User: What is the target, and where does the binder sit?

Advisor: It is the protein component of ribonuclease P, the enzyme that trims precursor tRNA. The binder, a nanobody, sits against a patch of strands, with loops and a helix alongside.

User: Here are the starting sequences.

Target: MPVTTLPVNKFPVQIGFSASTRRFPHATDRNRIKRLSREAWRLQKQELYDHLHAESRQLAVFLIYTDKKIADFSTLQAKISVILKQLKNSY

Nanobody: QVQLQESGGGLVQAGGSLRLSCAASGSIEDADLMTWYRQAPGKQREWVATMNDDDNTGYASSVEGRFTLSRDNAKNTVYLQMNSLKPEDTAVYYCNLYIDGEHYWGQGTQVTVSS

The predicted pose of the binder on its target:
Amino acid sequence: MPVTTLPVNKFPVQIGFSASTRRFPHATDRNRIKRLSREAWRLQKQELYDHLHAESRQLAVFLIYTDKKIADFSTLQAKISVILKQLKNSY
Amino acid sequence: QVQLQESGGGLVQAGGSLRLSCAASGSIEDADLMTWYRQAPGKQREWVATMNDDDNTGYASSVEGRFTLSRDNAKNTVYLQMNSLKPEDTAVYYCNLYIDGEHYWGQGTQVTVSS
Repeated sequence: MPVTTLPVNKFPVQIGFSASTRRFPHATDRNRIKRLSREAWRLQKQELYDHLHAESRQLAVFLIYTDKKIADFSTLQAKISVILKQLKNSY
Repeated sequence: QVQLQESGGGLVQAGGSLRLSCAASGSIEDADLMTWYRQAPGKQREWVATMNDDDNTGYASSVEGRFTLSRDNAKNTVYLQMNSLKPEDTAVYYCNLYIDGEHYWGQGTQVTVSS
């Protein structure tokens, strides 16, 4: 999903994090998943953002966590690293 | 099966406003994503705006600053407030809910913006 307007050049990507309510009915679990996903994204996002700035492109990205269990941070970080590389290669 | 019905379309002069509603037959709290698309005659369907279950939103550049997503969980309804309408916004507007891997679509509502 493309995003073409940002109020500040520092943010070329509109990003949303969600956890399935059907898979994780407890809000505390969903909040934990979102916090971990946000941190994993934050730590690794810069290469994608630099690429999008260089290409004059903007994206809207919505990440949905669908695994049955909450992954540990290292596993989640690895999955998000793959997603970031795929986005860079596609856009 | 969730059924969706859009409403609120119509004819409006350029610069005007409309609010579209998307009423769901079930709870929208289960939706991972709530999205509006539009399709003008002879064109491909175009993404307009998306909201997730945490109210994070994204907008296409053509509508950013003019359109606003919102929802009312008690009424199981998603809204698209459309301000400063332009003739280029003329299209059939479709609501989509993404729930647990499945997309649910309404039949659309026509928006026509005259100059």

How does the site look?

Advisor: The target's strands supply Gln14 to Ser18, Ala60, Phe62 and Ile64. Its loops add Ala19 to Arg23, Gln58, Tyr65 and Thr66, and a helix adds Lys34. Numbering is sequential along each chain, with no antibody scheme. Every structure, gain, loss and tie here is a computational estimate, not a measurement.

User: Each round mutates the nanobody and is compared with the running best. What does valine in place of Leu33 do?

Advisor: It is predicted to be harmful, so the starting design stays. Leu33, in CDR1, rests on the target's Phe62 and Ile64, while the valine variant has no reliable pose. The shorter branch probably cannot reach this hydrophobic patch as well.

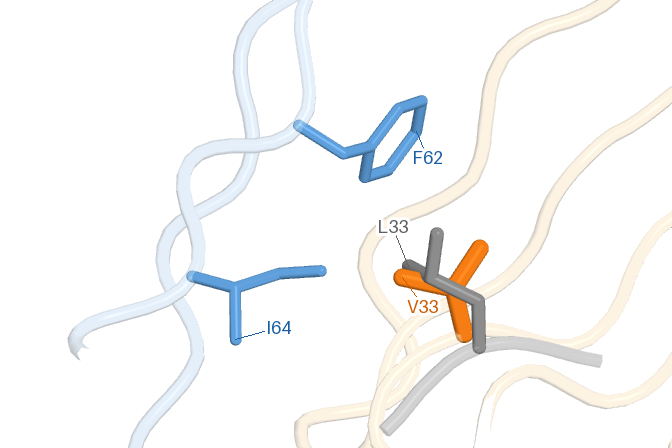
Valine in place of Leu33 near Phe62 and Ile64, with the old side chain gray, the new one orange and target residues blue. The close-ups each come from a single predicted structure, whose polar contacts are dashed; the description keeps to bonds found in a majority of the models.

User: And leucine in place of Gly101?

Advisor: This mutation is predicted to be helpful and enters the running best. The CDR3 glycine makes no lasting contact, whereas leucine lies against the target's Thr66, plausibly covering surface that was left bare.

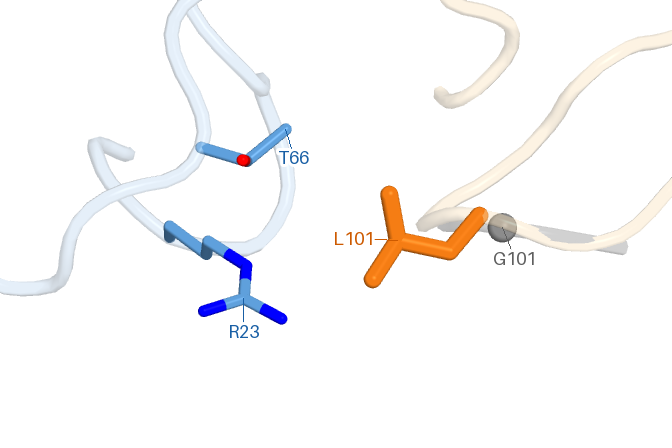
Leucine in place of Gly101, near the target's Arg23 and Thr66.

User: What about lysine in place of Leu33, serine in place of Asp54 and alanine in place of Tyr59?

Advisor: Together they are predicted to be very harmful, and are dropped. No convincing pose emerges. Lysine brings charge to the hydrophobic patch, and serine gives up CDR2's Asp54 salt bridge to the target's Lys34. Tyr59 bonds to the target's Gln14 through its backbone, which alanine could in principle preserve. The individual effects cannot be separated.

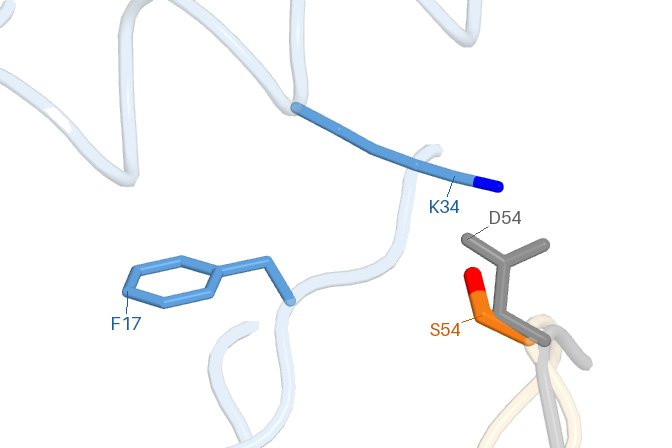
Serine in place of Asp54, laid onto the earlier pose near the target's Phe17 and Lys34.

User: Phenylalanine in place of Asn52, with isoleucine in place of Leu101?

Advisor: The pair is predicted to be strongly harmful, with no dependable placement. Asn52, in CDR2, hydrogen-bonds to the target's Phe17 backbone and Ser18 while lying on Phe62. Phenylalanine cannot make those bonds, though the changed branching at 101 may also matter.

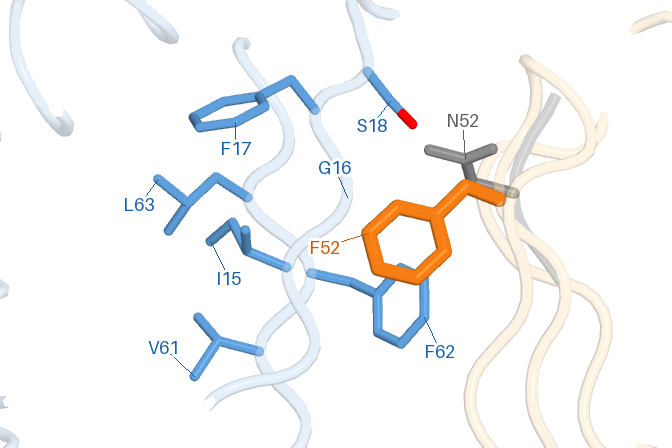
Phenylalanine in place of Asn52, laid onto the earlier pose near the target's Phe17, Ser18 and Phe62.

User: How does serine in place of Thr50 fare?

Advisor: It is predicted to be harmless, but brings no gain and is not kept. Both CDR2 side chains contact the target's Phe62, so threonine's methyl seems dispensable. Elsewhere, Asn52 settles against target Ser18, while Leu33 leaves target Ile64 and Ile99 leaves target Arg22.

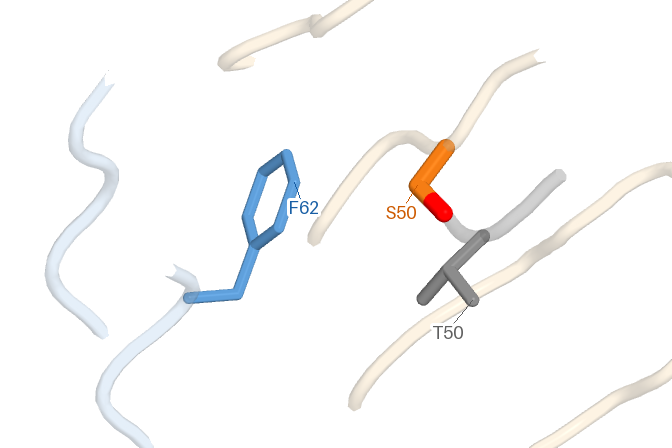
Serine in place of Thr50, beside the target's Phe62.

User: Take valine in place of Ala31 and leucine in place of Asp32.

Advisor: These CDR1 mutations are predicted to be helpful, and both carry forward. Position 31 has no stable contact either way. Asp32 lies on the target's Ile64, whereas leucine meets Ser20. The binder's Asp30 gains target Thr21, Asp100 switches its salt bridge from target Arg23 to Arg22, and Ile99 loses Arg22. Removing charge beside a hydrophobic residue may help, but neither mutation is tested alone.

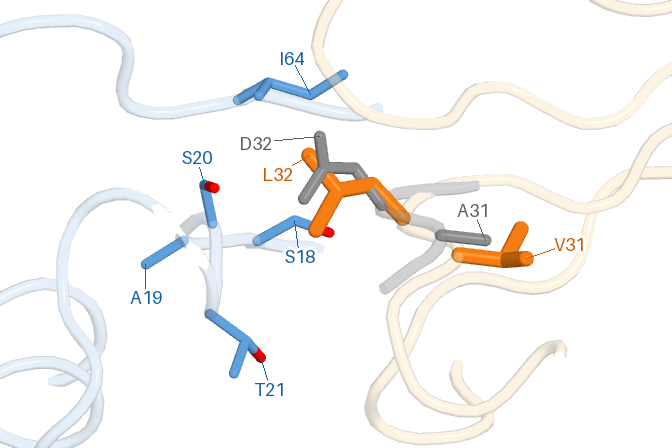
Leucine in place of Asp32 and valine in place of Ala31, near the target's Ser20, Thr21 and Ile64.

User: Leucine in place of Thr50, valine in place of Asn52 and tryptophan in place of Asp54?

Advisor: The combination is predicted to be severely harmful, leaving the pose uncertain. It enlarges a residue facing the target's Phe62 and removes the groups that bond to Phe17, Ser18 and Lys34. Hydrophobic bulk is presumably a poor substitute for those polar pairings.

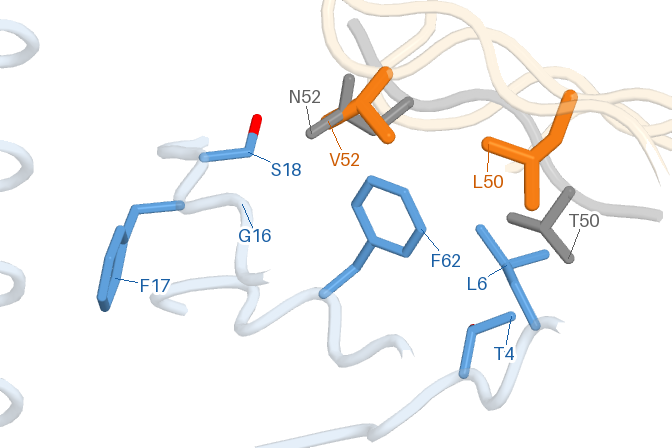
Valine in place of Asn52 and leucine in place of Thr50, near the target's Phe17, Ser18 and Phe62.

User: What happens with serine in place of Asn56?

Advisor: Small as it is, this mutation is predicted to be very harmful. Asn56, in CDR2, lies over the target's Gly16, and with serine the binder finds no clear placement. Serine may cover that spot too poorly, but the contact hardly explains so large a loss.

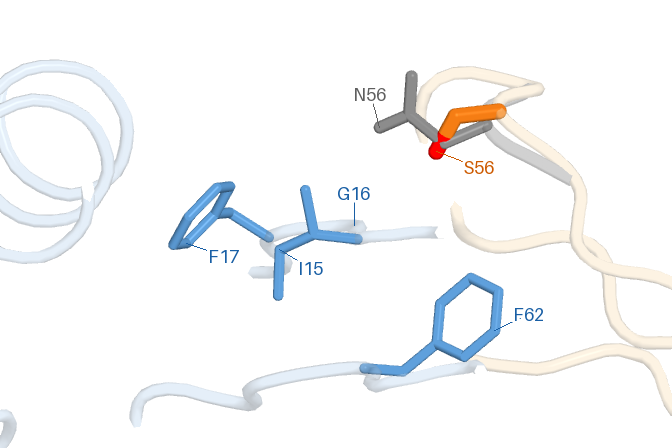
Serine in place of Asn56, laid onto the earlier pose near the target's Gly16 and Phe62.

User: Arginine in place of Asp54, isoleucine in place of Thr57 and asparagine in place of Leu101?

Advisor: This round is predicted to be highly harmful, with no trustworthy pose. Arginine puts positive charge where aspartate pairs with the target's Lys34, a likely liability. Thr57 only grazes target Gln14 and Phe62, and Leu101 now just brushes Arg23 and Thr66, though those mutations could contribute.

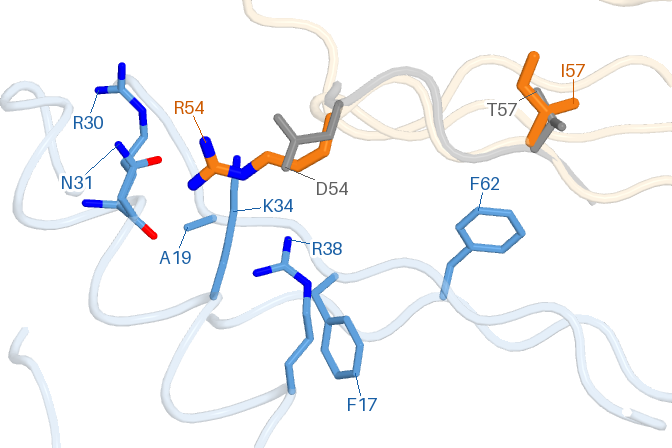
Arginine in place of Asp54 and isoleucine in place of Thr57, laid onto the earlier pose near the target's Lys34, Arg38 and Phe62.

User: How about asparagine in place of Thr50, serine in place of Thr57 and tyrosine in place of Gly58?

Advisor: All together, they are predicted to be very harmful, and the pose is unresolved. All these CDR2 positions lie near the target's Phe62, with Gly58 also skimming Gln14 and Ala60. A tyrosine ring might crowd that space, but its effect is not isolated.

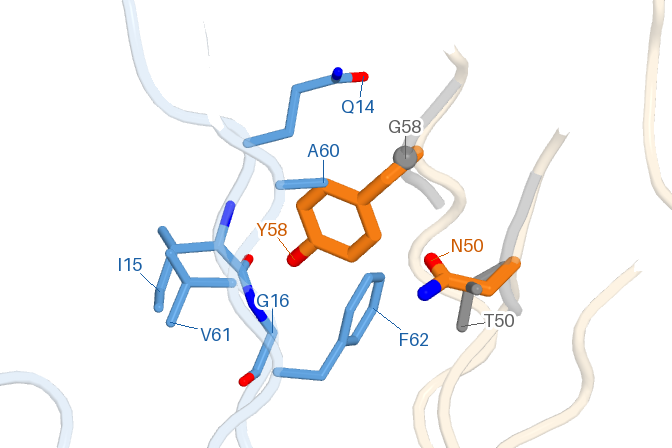
Tyrosine in place of Gly58 and asparagine in place of Thr50, laid onto the earlier pose near the target's Gln14, Ala60 and Phe62.

User: Serine in place of Asp30, isoleucine in place of Leu32 and leucine in place of Thr50?

Advisor: The set is predicted to be strongly harmful. The original residues touch the target's Thr21, Ser20 and Phe62 respectively, and the variant cannot be placed with confidence. Leucine at 50 recurs in a large loss, hinting at limited room, though it never appears alone.

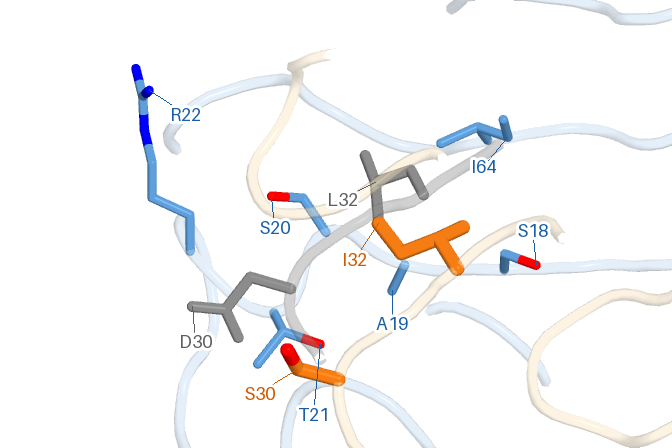
Isoleucine in place of Leu32 and serine in place of Asp30, near the target's Ser20, Thr21 and Arg22.

User: Valine in place of Asn56, alanine in place of Gly58 and tryptophan in place of Leu101?

Advisor: Jointly they are predicted to be helpful, and all join the running best. Tryptophan spreads across the target's Arg23, Ile64 and Thr66, where leucine makes only glancing contact. Alanine nestles against target Gln14 and Phe62. Valine merely brushes target Ile15, Gly16 and Phe62, and Asp30 loses target Thr21. Fuller packing may explain the gain, with the credit shared.

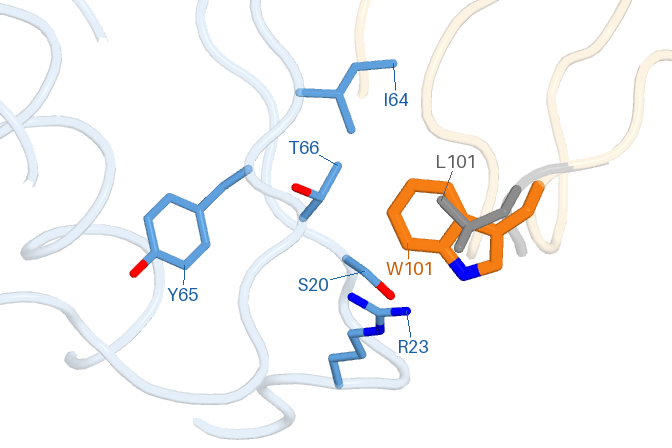
Tryptophan in place of Leu101, near the target's Arg23, Ile64 and Thr66.

User: What does phenylalanine in place of Asp54 do?

Advisor: It is predicted to be very harmful and is discarded. The ring lies against the target's Ser18, Arg30 and Lys34, and Val56 settles on target Gly16. However, the salt bridges to Lys34 from both Asp54 and neighboring Asp53 disappear. Added packing apparently cannot replace charge pairing, which fits every other replacement tried at 54.

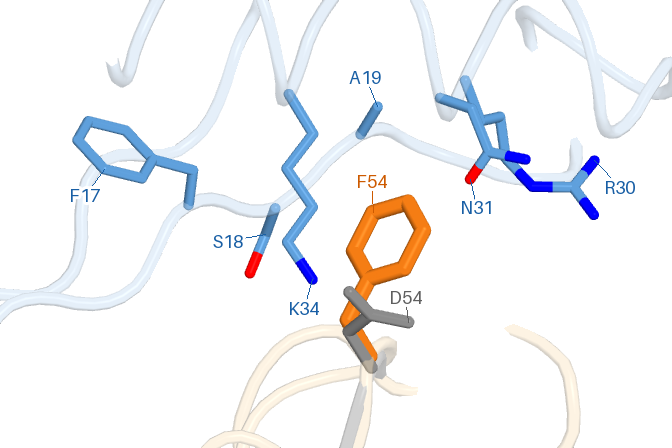
Phenylalanine in place of Asp54, near the target's Ser18, Arg30 and Lys34.

User: And isoleucine in place of Asn52?

Advisor: On its own, this is predicted to be severely harmful, with no credible pose. Isoleucine is similar in size but cannot hydrogen-bond to the target's Phe17 and Ser18. Phenylalanine and valine share that lack, suggesting that the amide matters.

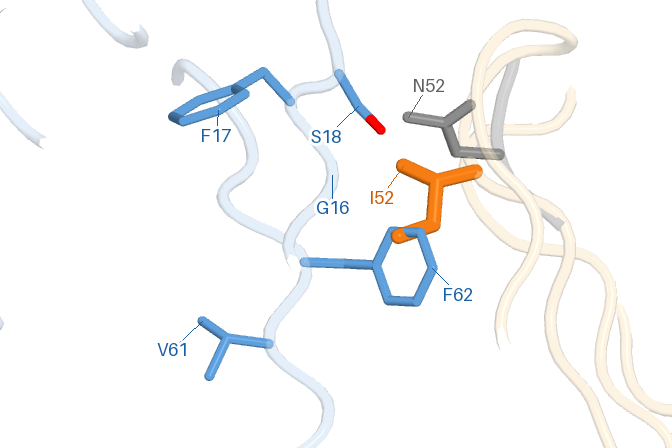
Isoleucine in place of Asn52, laid onto the earlier pose near the target's Phe17, Ser18 and Phe62.

User: Serine in place of Thr50, with leucine in place of Trp101?

Advisor: The two are predicted to be harmless, leaving the running best unchanged. Serine keeps the target's Phe62, while leucine retains only Thr66. The binder's Asp30, Leu32 and Val56 gain target Thr21, Ile64 and Gly16 respectively, perhaps offsetting the loss of Tyr59's backbone bond and Asp100's salt bridge.

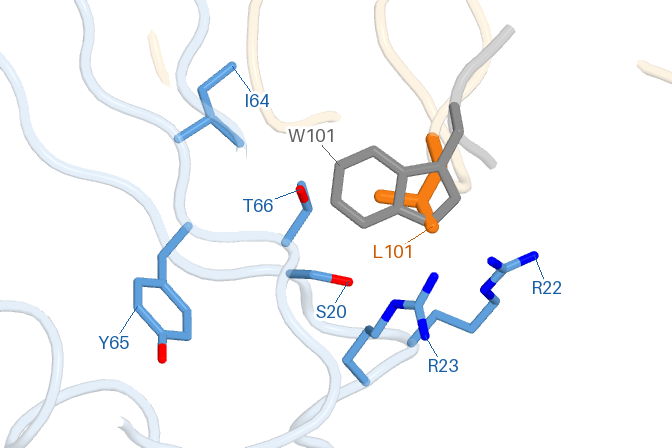
Leucine in place of Trp101, near the target's Arg23, Ile64 and Thr66.

User: Alanine in place of Asp54 and tyrosine in place of Asp100?

Advisor: Both at once are predicted to be highly harmful, and no firm pose results. The salt bridging groups facing the target's Lys34 and Arg22 are removed. Losing Asp54 might suffice, so the importance of CDR3's Asp100 remains open.

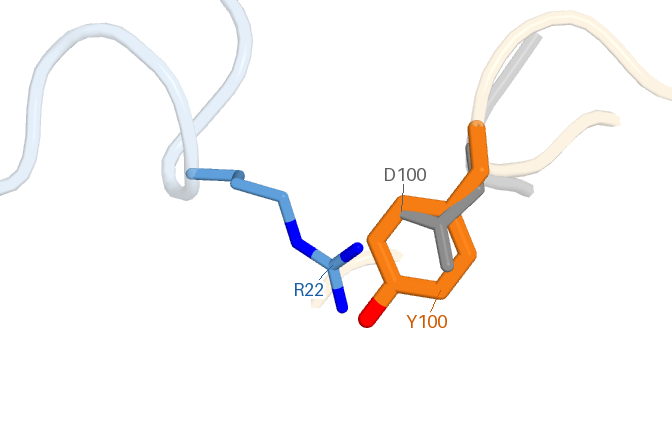
Tyrosine in place of Asp100, laid onto the earlier pose beside the target's Arg22.

User: Glycine in place of Asp55, with leucine in place of Trp101?

Advisor: This pairing is predicted to be harmless, and is not adopted. Position 55, in CDR2, has no persistent contact either way, and leucine again holds only the target's Thr66. Leu32 gains target Ser18, Asp54 pairs with target Arg38, and Val56 reaches target Gln14 as Ala58 and Tyr59 lose it. Tryptophan thus seems not to be essential.

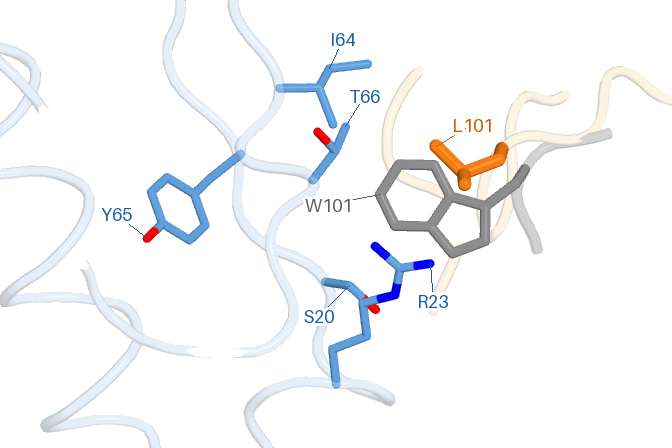
Leucine in place of Trp101, beside the target's Ser20, Arg23 and Thr66.

User: Aspartate in place of Leu32, serine in place of Asp53 and aspartate in place of Val56?

Advisor: These are predicted to be very harmful, and are set aside. Asp53, in CDR2, hydrogen-bonds to the target's Ser18 and pairs with Lys34, while serine only skims Ser18. The new aspartates lie on target Ile64 and Gly16, with no salt bridge to offset their charge. Trp101 loses target Arg23 and Asp30 regains Thr21. Any of the mutations could be responsible.

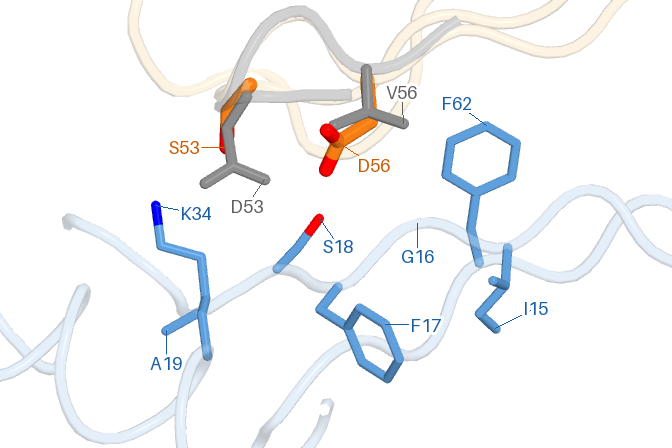
Serine in place of Asp53 and aspartate in place of Val56, near the target's Gly16, Ser18 and Lys34.

User: Which design comes out best overall?

Advisor: The one from round twelve, carrying Val31, Leu32, Val56, Ala58 and Trp101. It is predicted to be far better than the start, with moderate confidence in its interface.

Its sequence: QVQLQESGGGLVQAGGSLRLSCAASGSIEDVLLMTWYRQAPGKQREWVATMNDDDVTAYASSVEGRFTLSRDNAKNTVYLQMNSLKPEDTAVYYCNLYIDWEHYWGQGTQVTVSS

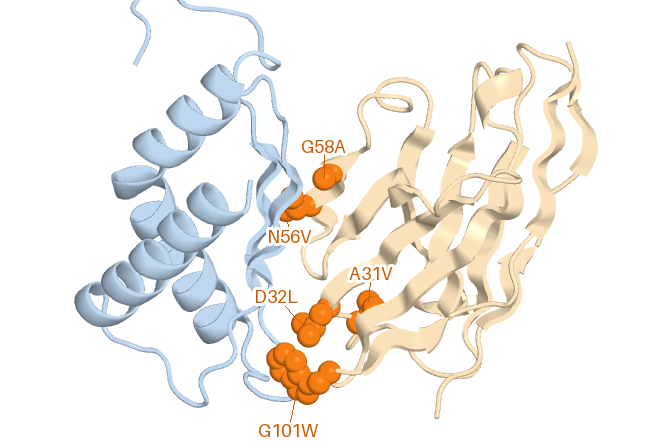
The whole final complex, with the target pale blue, the binder pale orange and side chains that differ from the start as orange spheres.

User: So what does this target want from a binder?

Advisor: The predictions favor polar anchors beside hydrophobic packing. Asn52 supplies an amide for the target's Phe17 backbone and Ser18, and Asp54, supported by Asp53, supplies negative charge for target Lys34. Leu33 covers target Phe62 and Ile64, with Tyr98 also on Ile64. Position 101 suits leucine or tryptophan against target Thr66, and position 50 accepts threonine or serine against Phe62.

With less direct evidence, they favor leucine at 32, valine at 56, alanine at 58, and aspartates at 30 and 100 facing target Arg22. They disfavor shortening Leu33, serine at 56, hydrophobic replacements at 52 and losing the charge at 54. Bulk at 50 or 58 also looks risky, though it appears only in combinations.